# Mutating a minibinder against a bacterial PilT domain protein

The target is a bacterial PilT protein domain protein.

Target sequence: MRVLIDTHALIWFCEGNPSLSATARAAMEDAANERCVSHASAWEVAIKLSLGKLQIQGGYQMLFPGVLDANGFALLPPSVAHYQALIPLPRHHGDPFDRLIIAQAQVEGLTIVTCDTAFAAYGVPLLW

Starting minibinder: MVTQKEYYERVQKLIKEILELLGNEGITVRTEMDGERSIAEVMEGDRQLLAQRGKNPEDALKKLLKVVREMVQ

Here is the predicted structure of the unmutated complex.
């Protein structure tokens, strides 16, 4: 299976937080899966740290790239094709980070690991 | 699977091993980003004594530890 992990799922995984569903955790832990994290999530985490809304002991580098590398998560940069898919995207979801994640999943054929039911309107496979 | 807490603990263990081998008061070991790479450094105040680059903090520290081990043989 090929999955794109959303920002909340990533944060909860890194925290060992029980809010991450058992299904999502199993998919993220399964080394047979191709497990991706968007640059959009990396950017959103950096913003939260800058605003003091998130803390990472040892700093940003412990997560990006530290935890990602330790778990075999691939960081997925945006491409022109992703931006082209973003432009006509219906406005069911307004968050620019999440909109880029949705566009990337559509272009790359990825299942999104997310609990956000607003993603369902886009017809992308979801896992939770 | 490796949580943020578990990763941080791995990094701190490597730092402690390096400090134990050097045996010096007044030195520190740190990691920082250097572009897309990590750098692990032995510092004395603002003076860099040693540095190694890696793909992430753990990798950079492992390379630094290897250099330190060779120095103290």
């Amino acid at each position: 299976m090929r999955v794109l992990i959303d920002t909340h799922a990533l944060i909860w995984f890194c925290e060992g937080n029980p809010s991450l569903s058992a299904t999502a955790r199993a998919a993220m832990e399964d080394a047979a899966n191709e497990r991706c994290v968007s640059h959009a999530s990396a950017w959103e985490v950096a913003i939260k740290l800058s605003l003091g809304k998130l803390q990472i002991q040892g700093g940003y580098q412990m997560l990006f790239p530290g935890v990602l590398d330790a778990n075999g998560f691939a960081l997925l940069p945006p491409s022109v094709a992703h931006y082209q898919a973003l432009i006509p995207l219906p406005r069911h979801h307004g968050d620019p980070f999440d909109r880029l994640i949705i566009a990337q999943a559509q272009v790359e054929g990825l299942t999104i690991v997310t609990c956000d039911t607003a993603f369902a309107a886009y017809g992308v496979p979801l896992l939770w | 699977m490796v949580t943020q807490k578990e990763y941080y603990e791995r990094v701190q263990k490597l730092i402690k091993e390096i400090l134990e081998l050097l045996g010096n008061e007044g030195i520190t070991v740190r990691t920082e980003m250097d572009g897309e790479r990590s750098i692990a450094e032995v510092m004395e105040g603002d003076r860099q004594l040693l540095a190694q680059r890696g793909k992430n903090p753990e990798d950079a520290l492992k390379k630094l530890l290897k250099v330190v081990r060779e120095m103290v043989q």

Every structure and every effect on binding described here is a computed prediction, not a measurement.

## 1. K55V

The first candidate, K55V, scores far below the starting design. The binder's Lys55 sits in a loop and only grazes the target's Pro65 and Asp69, yet with valine the model cannot place the binder reliably. Such light contacts hardly explain the drop; perhaps the loop tolerates a β-branched residue poorly, or a positive charge near Asp69 helps.

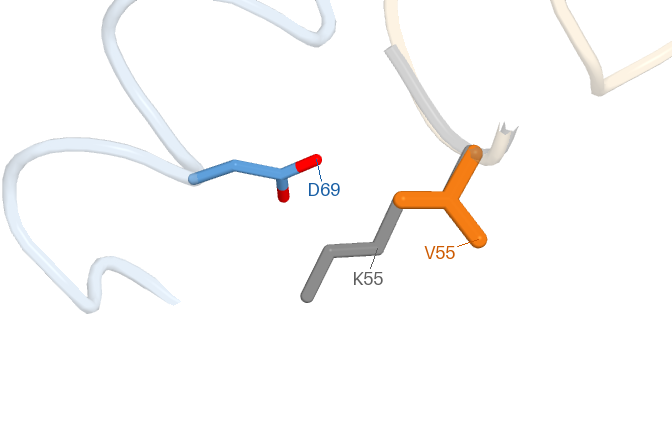
K55V overlaid on the earlier pose, with the old side chain in gray, the new one in orange and the target's Asp69 in blue. Only one of the repeated predictions is pictured each time, with dashes for its possible hydrogen bonds; the discussion ignores those that don't recur across predictions.

## 2. Y8R and P57L

Together, Y8R and P57L make the design much less likely to bind, by the model. Tyr8, on the binder's first helix, rests against target Gln57, Gly58 and Met62, while Pro57, on its second helix, meets target Gln61 and Met62. No convincing complex emerges, and either mutation could be responsible.

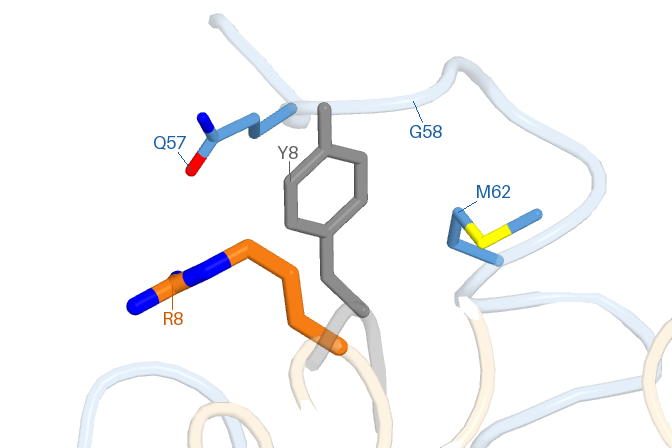
Y8R superimposed on the earlier pose, beside target Gln57, Gly58 and Met62.

## 3. P57R

P57R underperforms badly in silico. The binder's compact proline fits against target Gln61 and Met62, whereas arginine leaves the binding mode uncertain. A long, charged side chain probably suits this spot poorly, and the proline may also help start the helix.

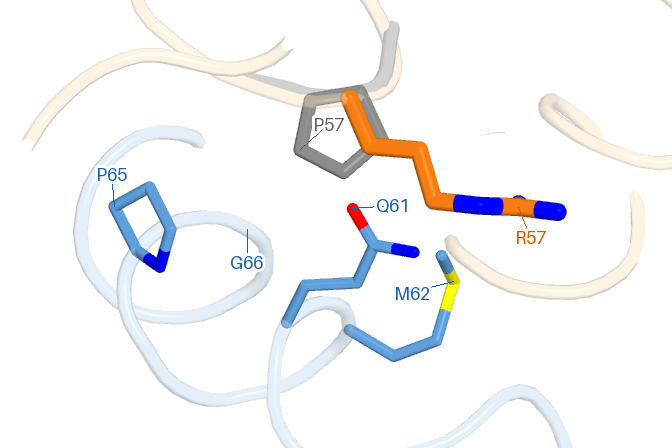
P57R overlaid on the earlier pose, with target Gln61, Met62, Pro65 and Gly66.

## 4. Q4R

Q4R is predicted to destabilize the complex severely. Gln4, on the binder's first helix, lies against target Cys14 and Ile56. It makes a backbone-to-backbone hydrogen bond with Cys14 and also bonds to the backbone of target Gln57. The arginine candidate finds no dependable placement, plausibly because it brings a charge among nonpolar side chains.

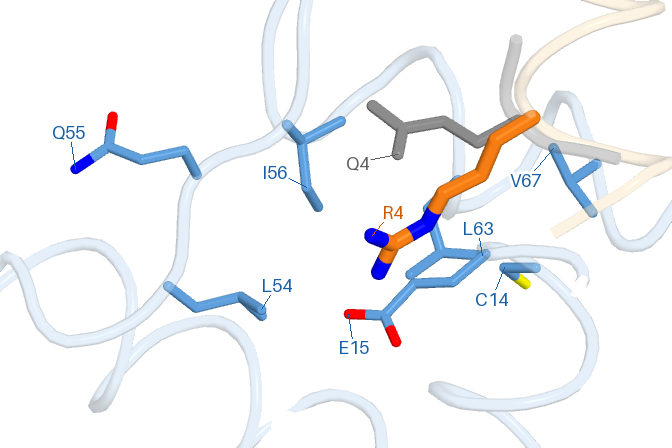
Q4R laid over the earlier pose, among target residues including Cys14, Ile56, Leu63 and Val67.

## 5. V2A and M33Y

The pairing of V2A with M33Y comes out far behind in the prediction. The binder's loop residue Val2 touches target Ala70 and forms a backbone hydrogen bond to Asn71. Met33, on the binder's first strand, covers target Gln61 and Pro65. Without a trustworthy pose, the effects of shrinking one side chain and enlarging the other cannot be separated.

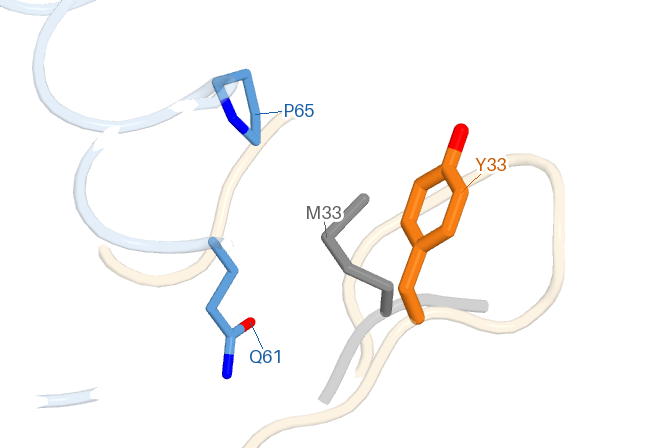
M33Y superimposed on the earlier pose, next to target Gln61 and Pro65.

## 6. M1Q and Y8R

With M1Q and Y8R, the candidate scores far below the working design, still the starting sequence. The binder's Met1 lies against target Phe13, Glu29, Asn71 and Phe73, a partly aromatic patch that should suit methionine better than glutamine. Y8R removes the ring beside target Gln57, Gly58 and Met62. Neither candidate carrying it docks convincingly, but neither isolates it.

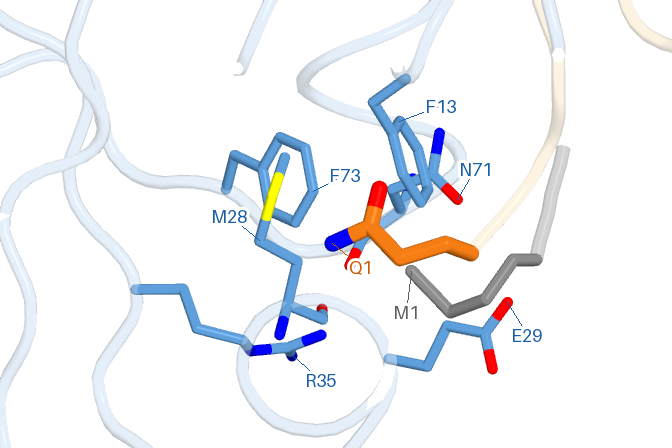
M1Q overlaid on the earlier pose, with target residues including Phe13, Glu29, Asn71 and Phe73.

## 7. M33L and N56Y

Combining M33L and N56Y gives a candidate that underperforms in silico. The binder's Leu33 keeps the contact with target Gln61 but loses Pro65. In the binder's loop, Tyr56 touches and hydrogen-bonds to target Asp69, as asparagine did, and also reaches Pro65. The cost could lie in the shorter reach of leucine or the bulk of tyrosine.

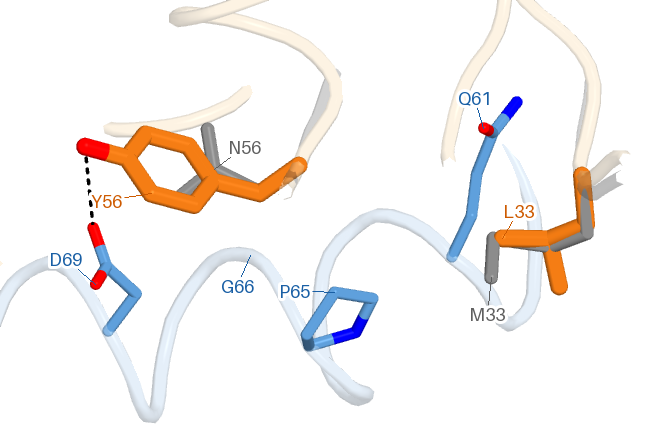
N56Y and M33L with target Gln61, Pro65, Gly66 and Asp69.

## 8. M33F and R69K

M33F with R69K outperforms the starting sequence in silico, and both enter the working design. The binder's Phe33 gives up methionine's contact with target Gln61 but stays on Pro65, and aromatic rings often pair well with proline. Binder position 69, on the second helix, has no steady target contact as either arginine or lysine. This comparison cannot assign the gain to one mutation.

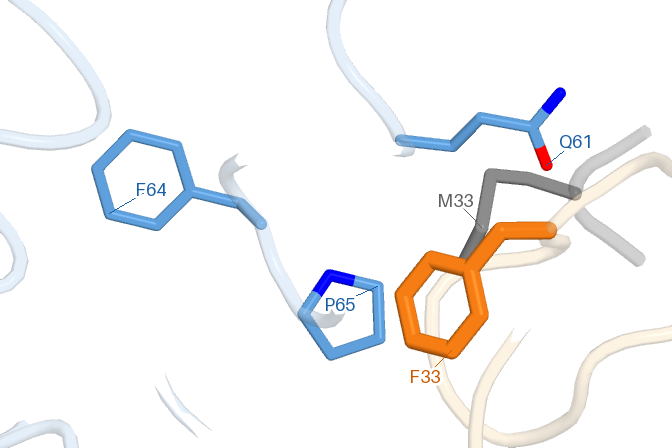
M33F beside target Gln61, Phe64 and Pro65.

## 9. T31I

T31I scores below the new working design. Thr31, on the binder's first strand, hydrogen-bonds to target Gln61 through both backbone and side chain, whereas isoleucine has no hydroxyl and merely brushes it. Binder Ser38 picks up a bond to Gln61, but binder Gln4, Tyr8 and Phe33 lose contact with target Val67, Met62 and Pro65, respectively. The threonine seems to help hold the wider interface in register.

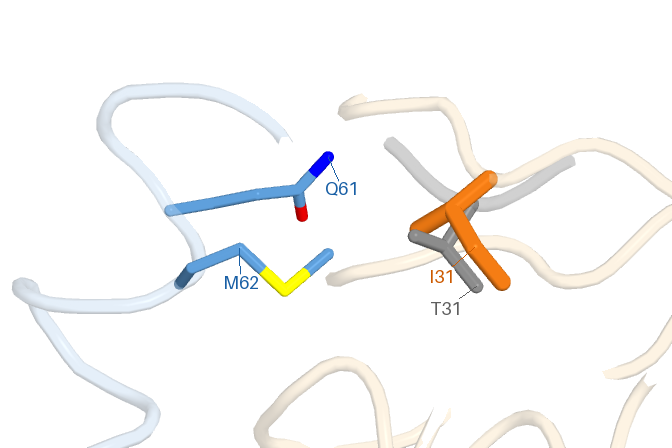
T31I with target Gln61 and Met62.

## 10. Q4L

Q4L is predicted to stabilize the complex and is carried forward. The binder's Leu4 keeps the backbone hydrogen bond to target Cys14 and the packing against Cys14, Ile56 and Val67, adding Met62 and Leu63. Binder Thr3 now touches Cys14 too.

The bond to target Gln57 disappears, as do contacts from binder Met1 to target Arg25 and from binder Tyr8 to target Met62. Filling this hydrophobic pocket apparently outweighs those losses, which also fits arginine's poor showing here.

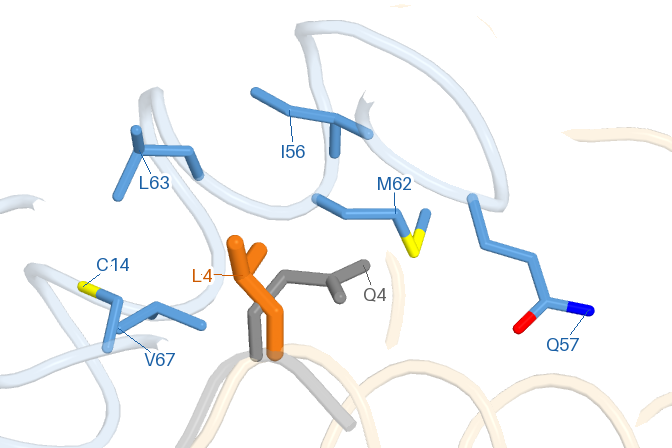
Q4L among target Cys14, Ile56, Gln57, Met62, Leu63 and Val67.

## 11. V2Q and P57I

By the model, a candidate carrying V2Q and P57I is much less likely to bind. The binder's Gln2 preserves valine's contacts with target Ala70 and Asn71. Binder Ile57 still meets target Gln61 and Met62, but both it and neighboring Asn56 lose target Pro65. That casts suspicion on replacing the proline, although V2Q may contribute.

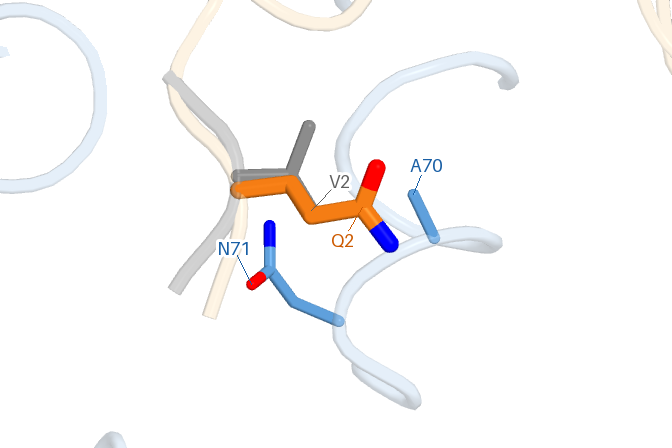
V2Q alongside target Ala70 and Asn71.

## 12. N56A

N56A comes out ahead in the prediction and joins the working design. The binder's Ala56 still sits against target Pro65 and Asp69, without asparagine's hydrogen bond to the latter. No new contact explains the gain. A methyl group may simply fit well here while sparing the cost of stripping water from an amide.

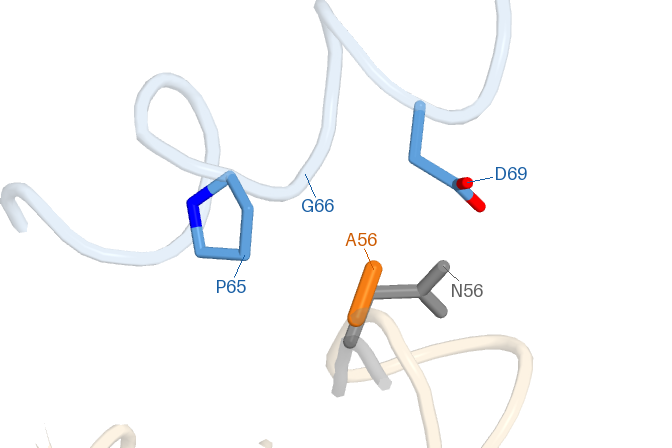
N56A near target Pro65, Gly66 and Asp69.

## 13. Y7L and K55R

Y7L plus K55R scores below the working design. Tyr7, on the binder's first helix, spans target Met62, Gly66, Val67 and Ala70, and leucine falls short of Ala70. Binder Arg55 adds a salt bridge to target Asp69, while binder Pro57 loses target Met62. The lost packing may matter more than the new ion pair.

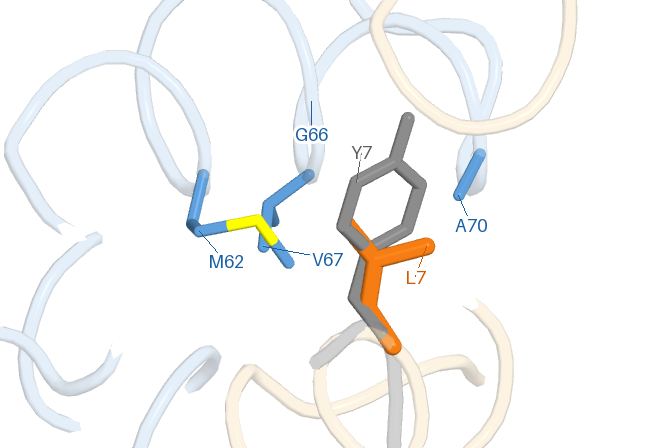
Y7L against target Met62, Gly66, Val67 and Ala70.

## 14. V11W and A56Y

V11W and A56Y together are predicted to destabilize the complex greatly. On the binder's first helix, Trp11 contacts target Met62 as valine did, while binder Tyr56 retains target Pro65 and Asp69 and hydrogen-bonds to the aspartate. Target Met62 gains binder Tyr8 as a partner but loses binder Pro57. Crowding by either large ring is plausible, though these modest shifts do not account for so large a drop.

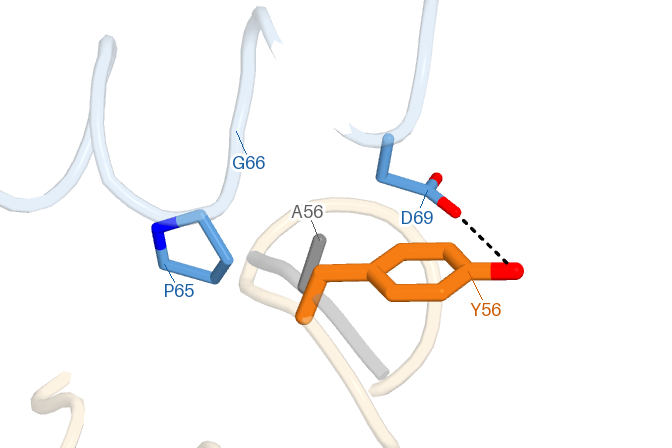
A56Y beside target Pro65, Gly66 and Asp69.

## 15. Y7R

Y7R comes out far behind in the prediction. The binder's tyrosine covers a nonpolar stretch of target helix formed by Met62, Gly66, Val67 and Ala70, where the glycine should leave room for a flat ring. With arginine the model settles on no clear arrangement, probably because a flexible, charged side chain is a poor match for that surface.

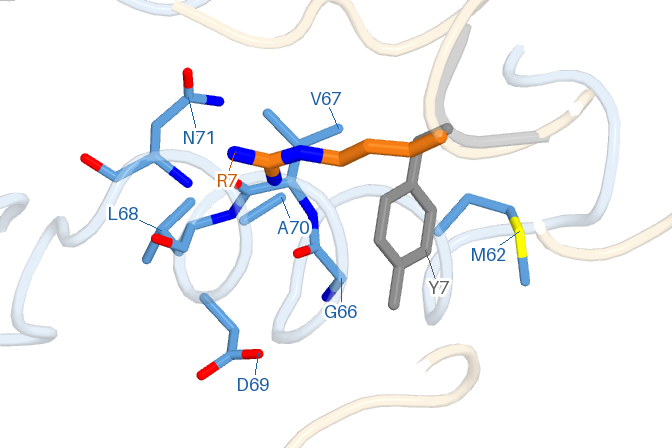
Y7R laid over the earlier pose, with target residues including Met62, Gly66, Val67 and Ala70.

## 16. L50M

L50M scores about level with the working design and is not kept. Position 50, on the binder's third strand, makes no lasting target contact with either side chain, so a conservative hydrophobic swap would be expected to matter little.

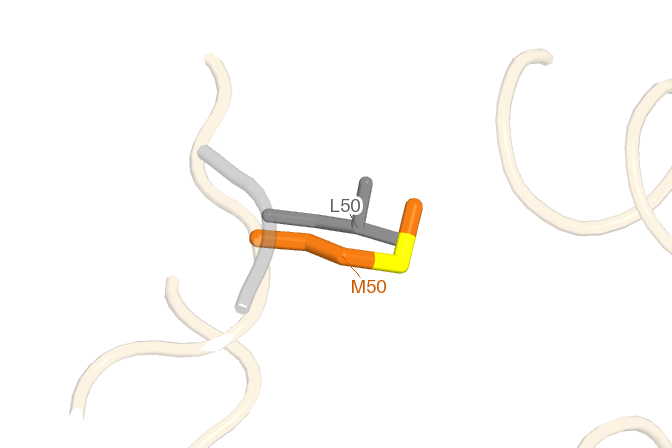
L50M, with no target residue near enough to be drawn.

## 17. S38Y

In silico, S38Y underperforms the working design. Ser38, on the binder's second strand, only skims target Pro65. Tyrosine presses against target Gln61 and Pro65 and hydrogen-bonds to the backbone of Phe64, but binder Phe33 and Ala56 both lose Pro65. The new ring appears to win its contacts by displacing useful ones.

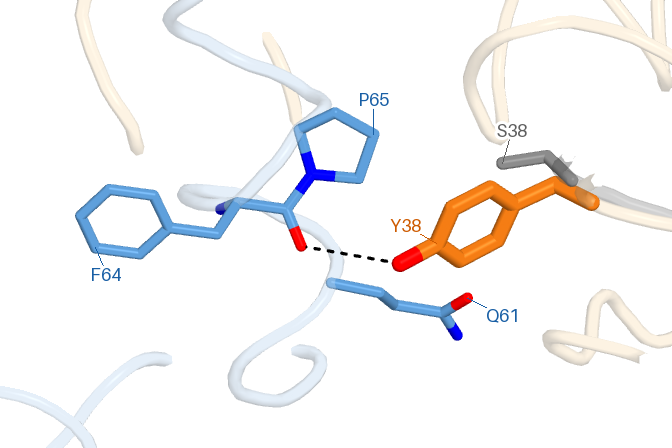
S38Y with target Gln61, Phe64 and Pro65.

## 18. F33M

The reversion F33M leaves the design about as likely to bind, by the model, and phenylalanine stays. The binder's Met33 keeps target Pro65 and regains Gln61. Phenylalanine thus has no clear advantage in this background, a further reason not to credit it alone for the gain in candidate 8.

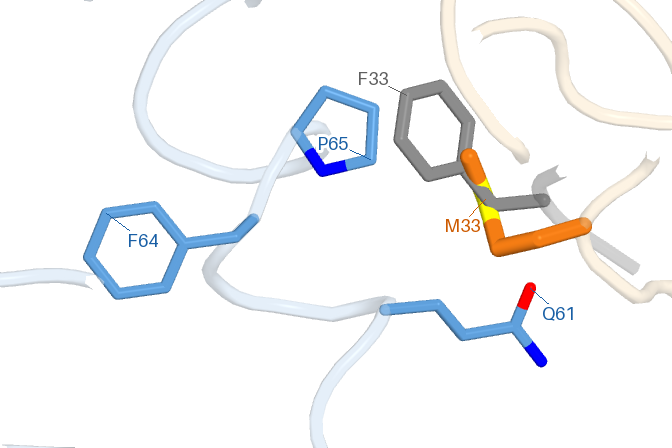
F33M next to target Gln61, Phe64 and Pro65.

## 19. F33Y

F33Y comes out roughly even in the prediction, leaving the working design unchanged. The binder's Tyr33 rests on target Pro65 just as phenylalanine does, and its hydroxyl finds no target partner. This tolerance hints that V2A was the trouble in candidate 5, although the surrounding sequence has since changed.

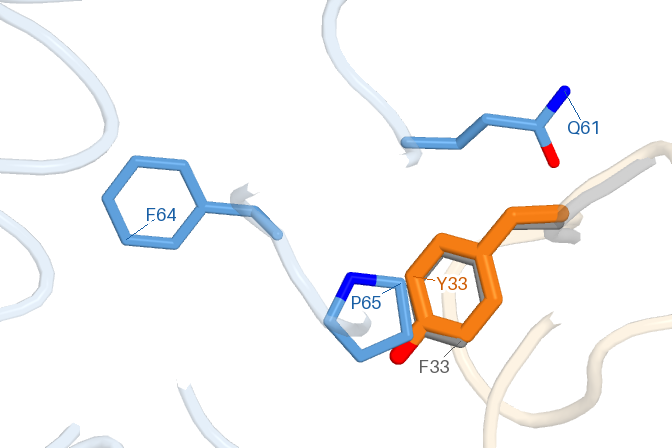
F33Y alongside target Gln61, Phe64 and Pro65.

## The final design

The best design carries Q4L, M33F, N56A and R69K. It scores far above the starting sequence, and its interface is predicted with confidence.

Final sequence: MVTLKEYYERVQKLIKEILELLGNEGITVRTEFDGERSIAEVMEGDRQLLAQRGKAPEDALKKLLKVVKEMVQ

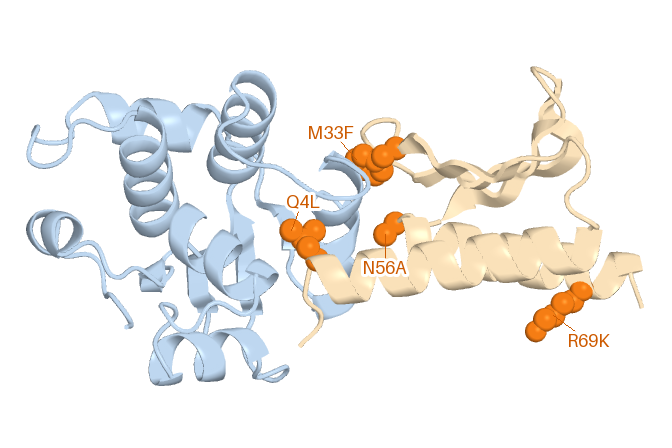
The whole final complex, with the target in pale blue, the binder in pale orange and the side chains that differ from the start as orange spheres.

## What this target wants from a binder

The predictions favor nonpolar packing along the target's Gln61 to Asn71 stretch and in the adjoining pocket at Cys14 and Ile56. Leucine at binder position 4 fills that pocket, and tyrosine at 7 covers the target helix around Gly66. Binder Met1, Val2, Tyr8 and Val11 extend the interface and seem worth keeping, though they were only mutated in pairs.

Around target Gln61, Pro65 and Asp69, the model prefers a binder with a hydrogen-bonding threonine at 31, a small alanine at 56 and proline at 57. Lysine does much better than valine at 55, while position 33 accepts phenylalanine, methionine or tyrosine about equally.

The predictions argue against arginine at binder positions 4, 7 and 57, and against tyrosine at 38. Paired mutations also suggest caution with arginine at 8 and large rings at 11 and 56. Extra hydrogen bonds and salt bridges are no guarantee of a predicted gain, especially when existing packing on target Met62 or Pro65 is lost along the way.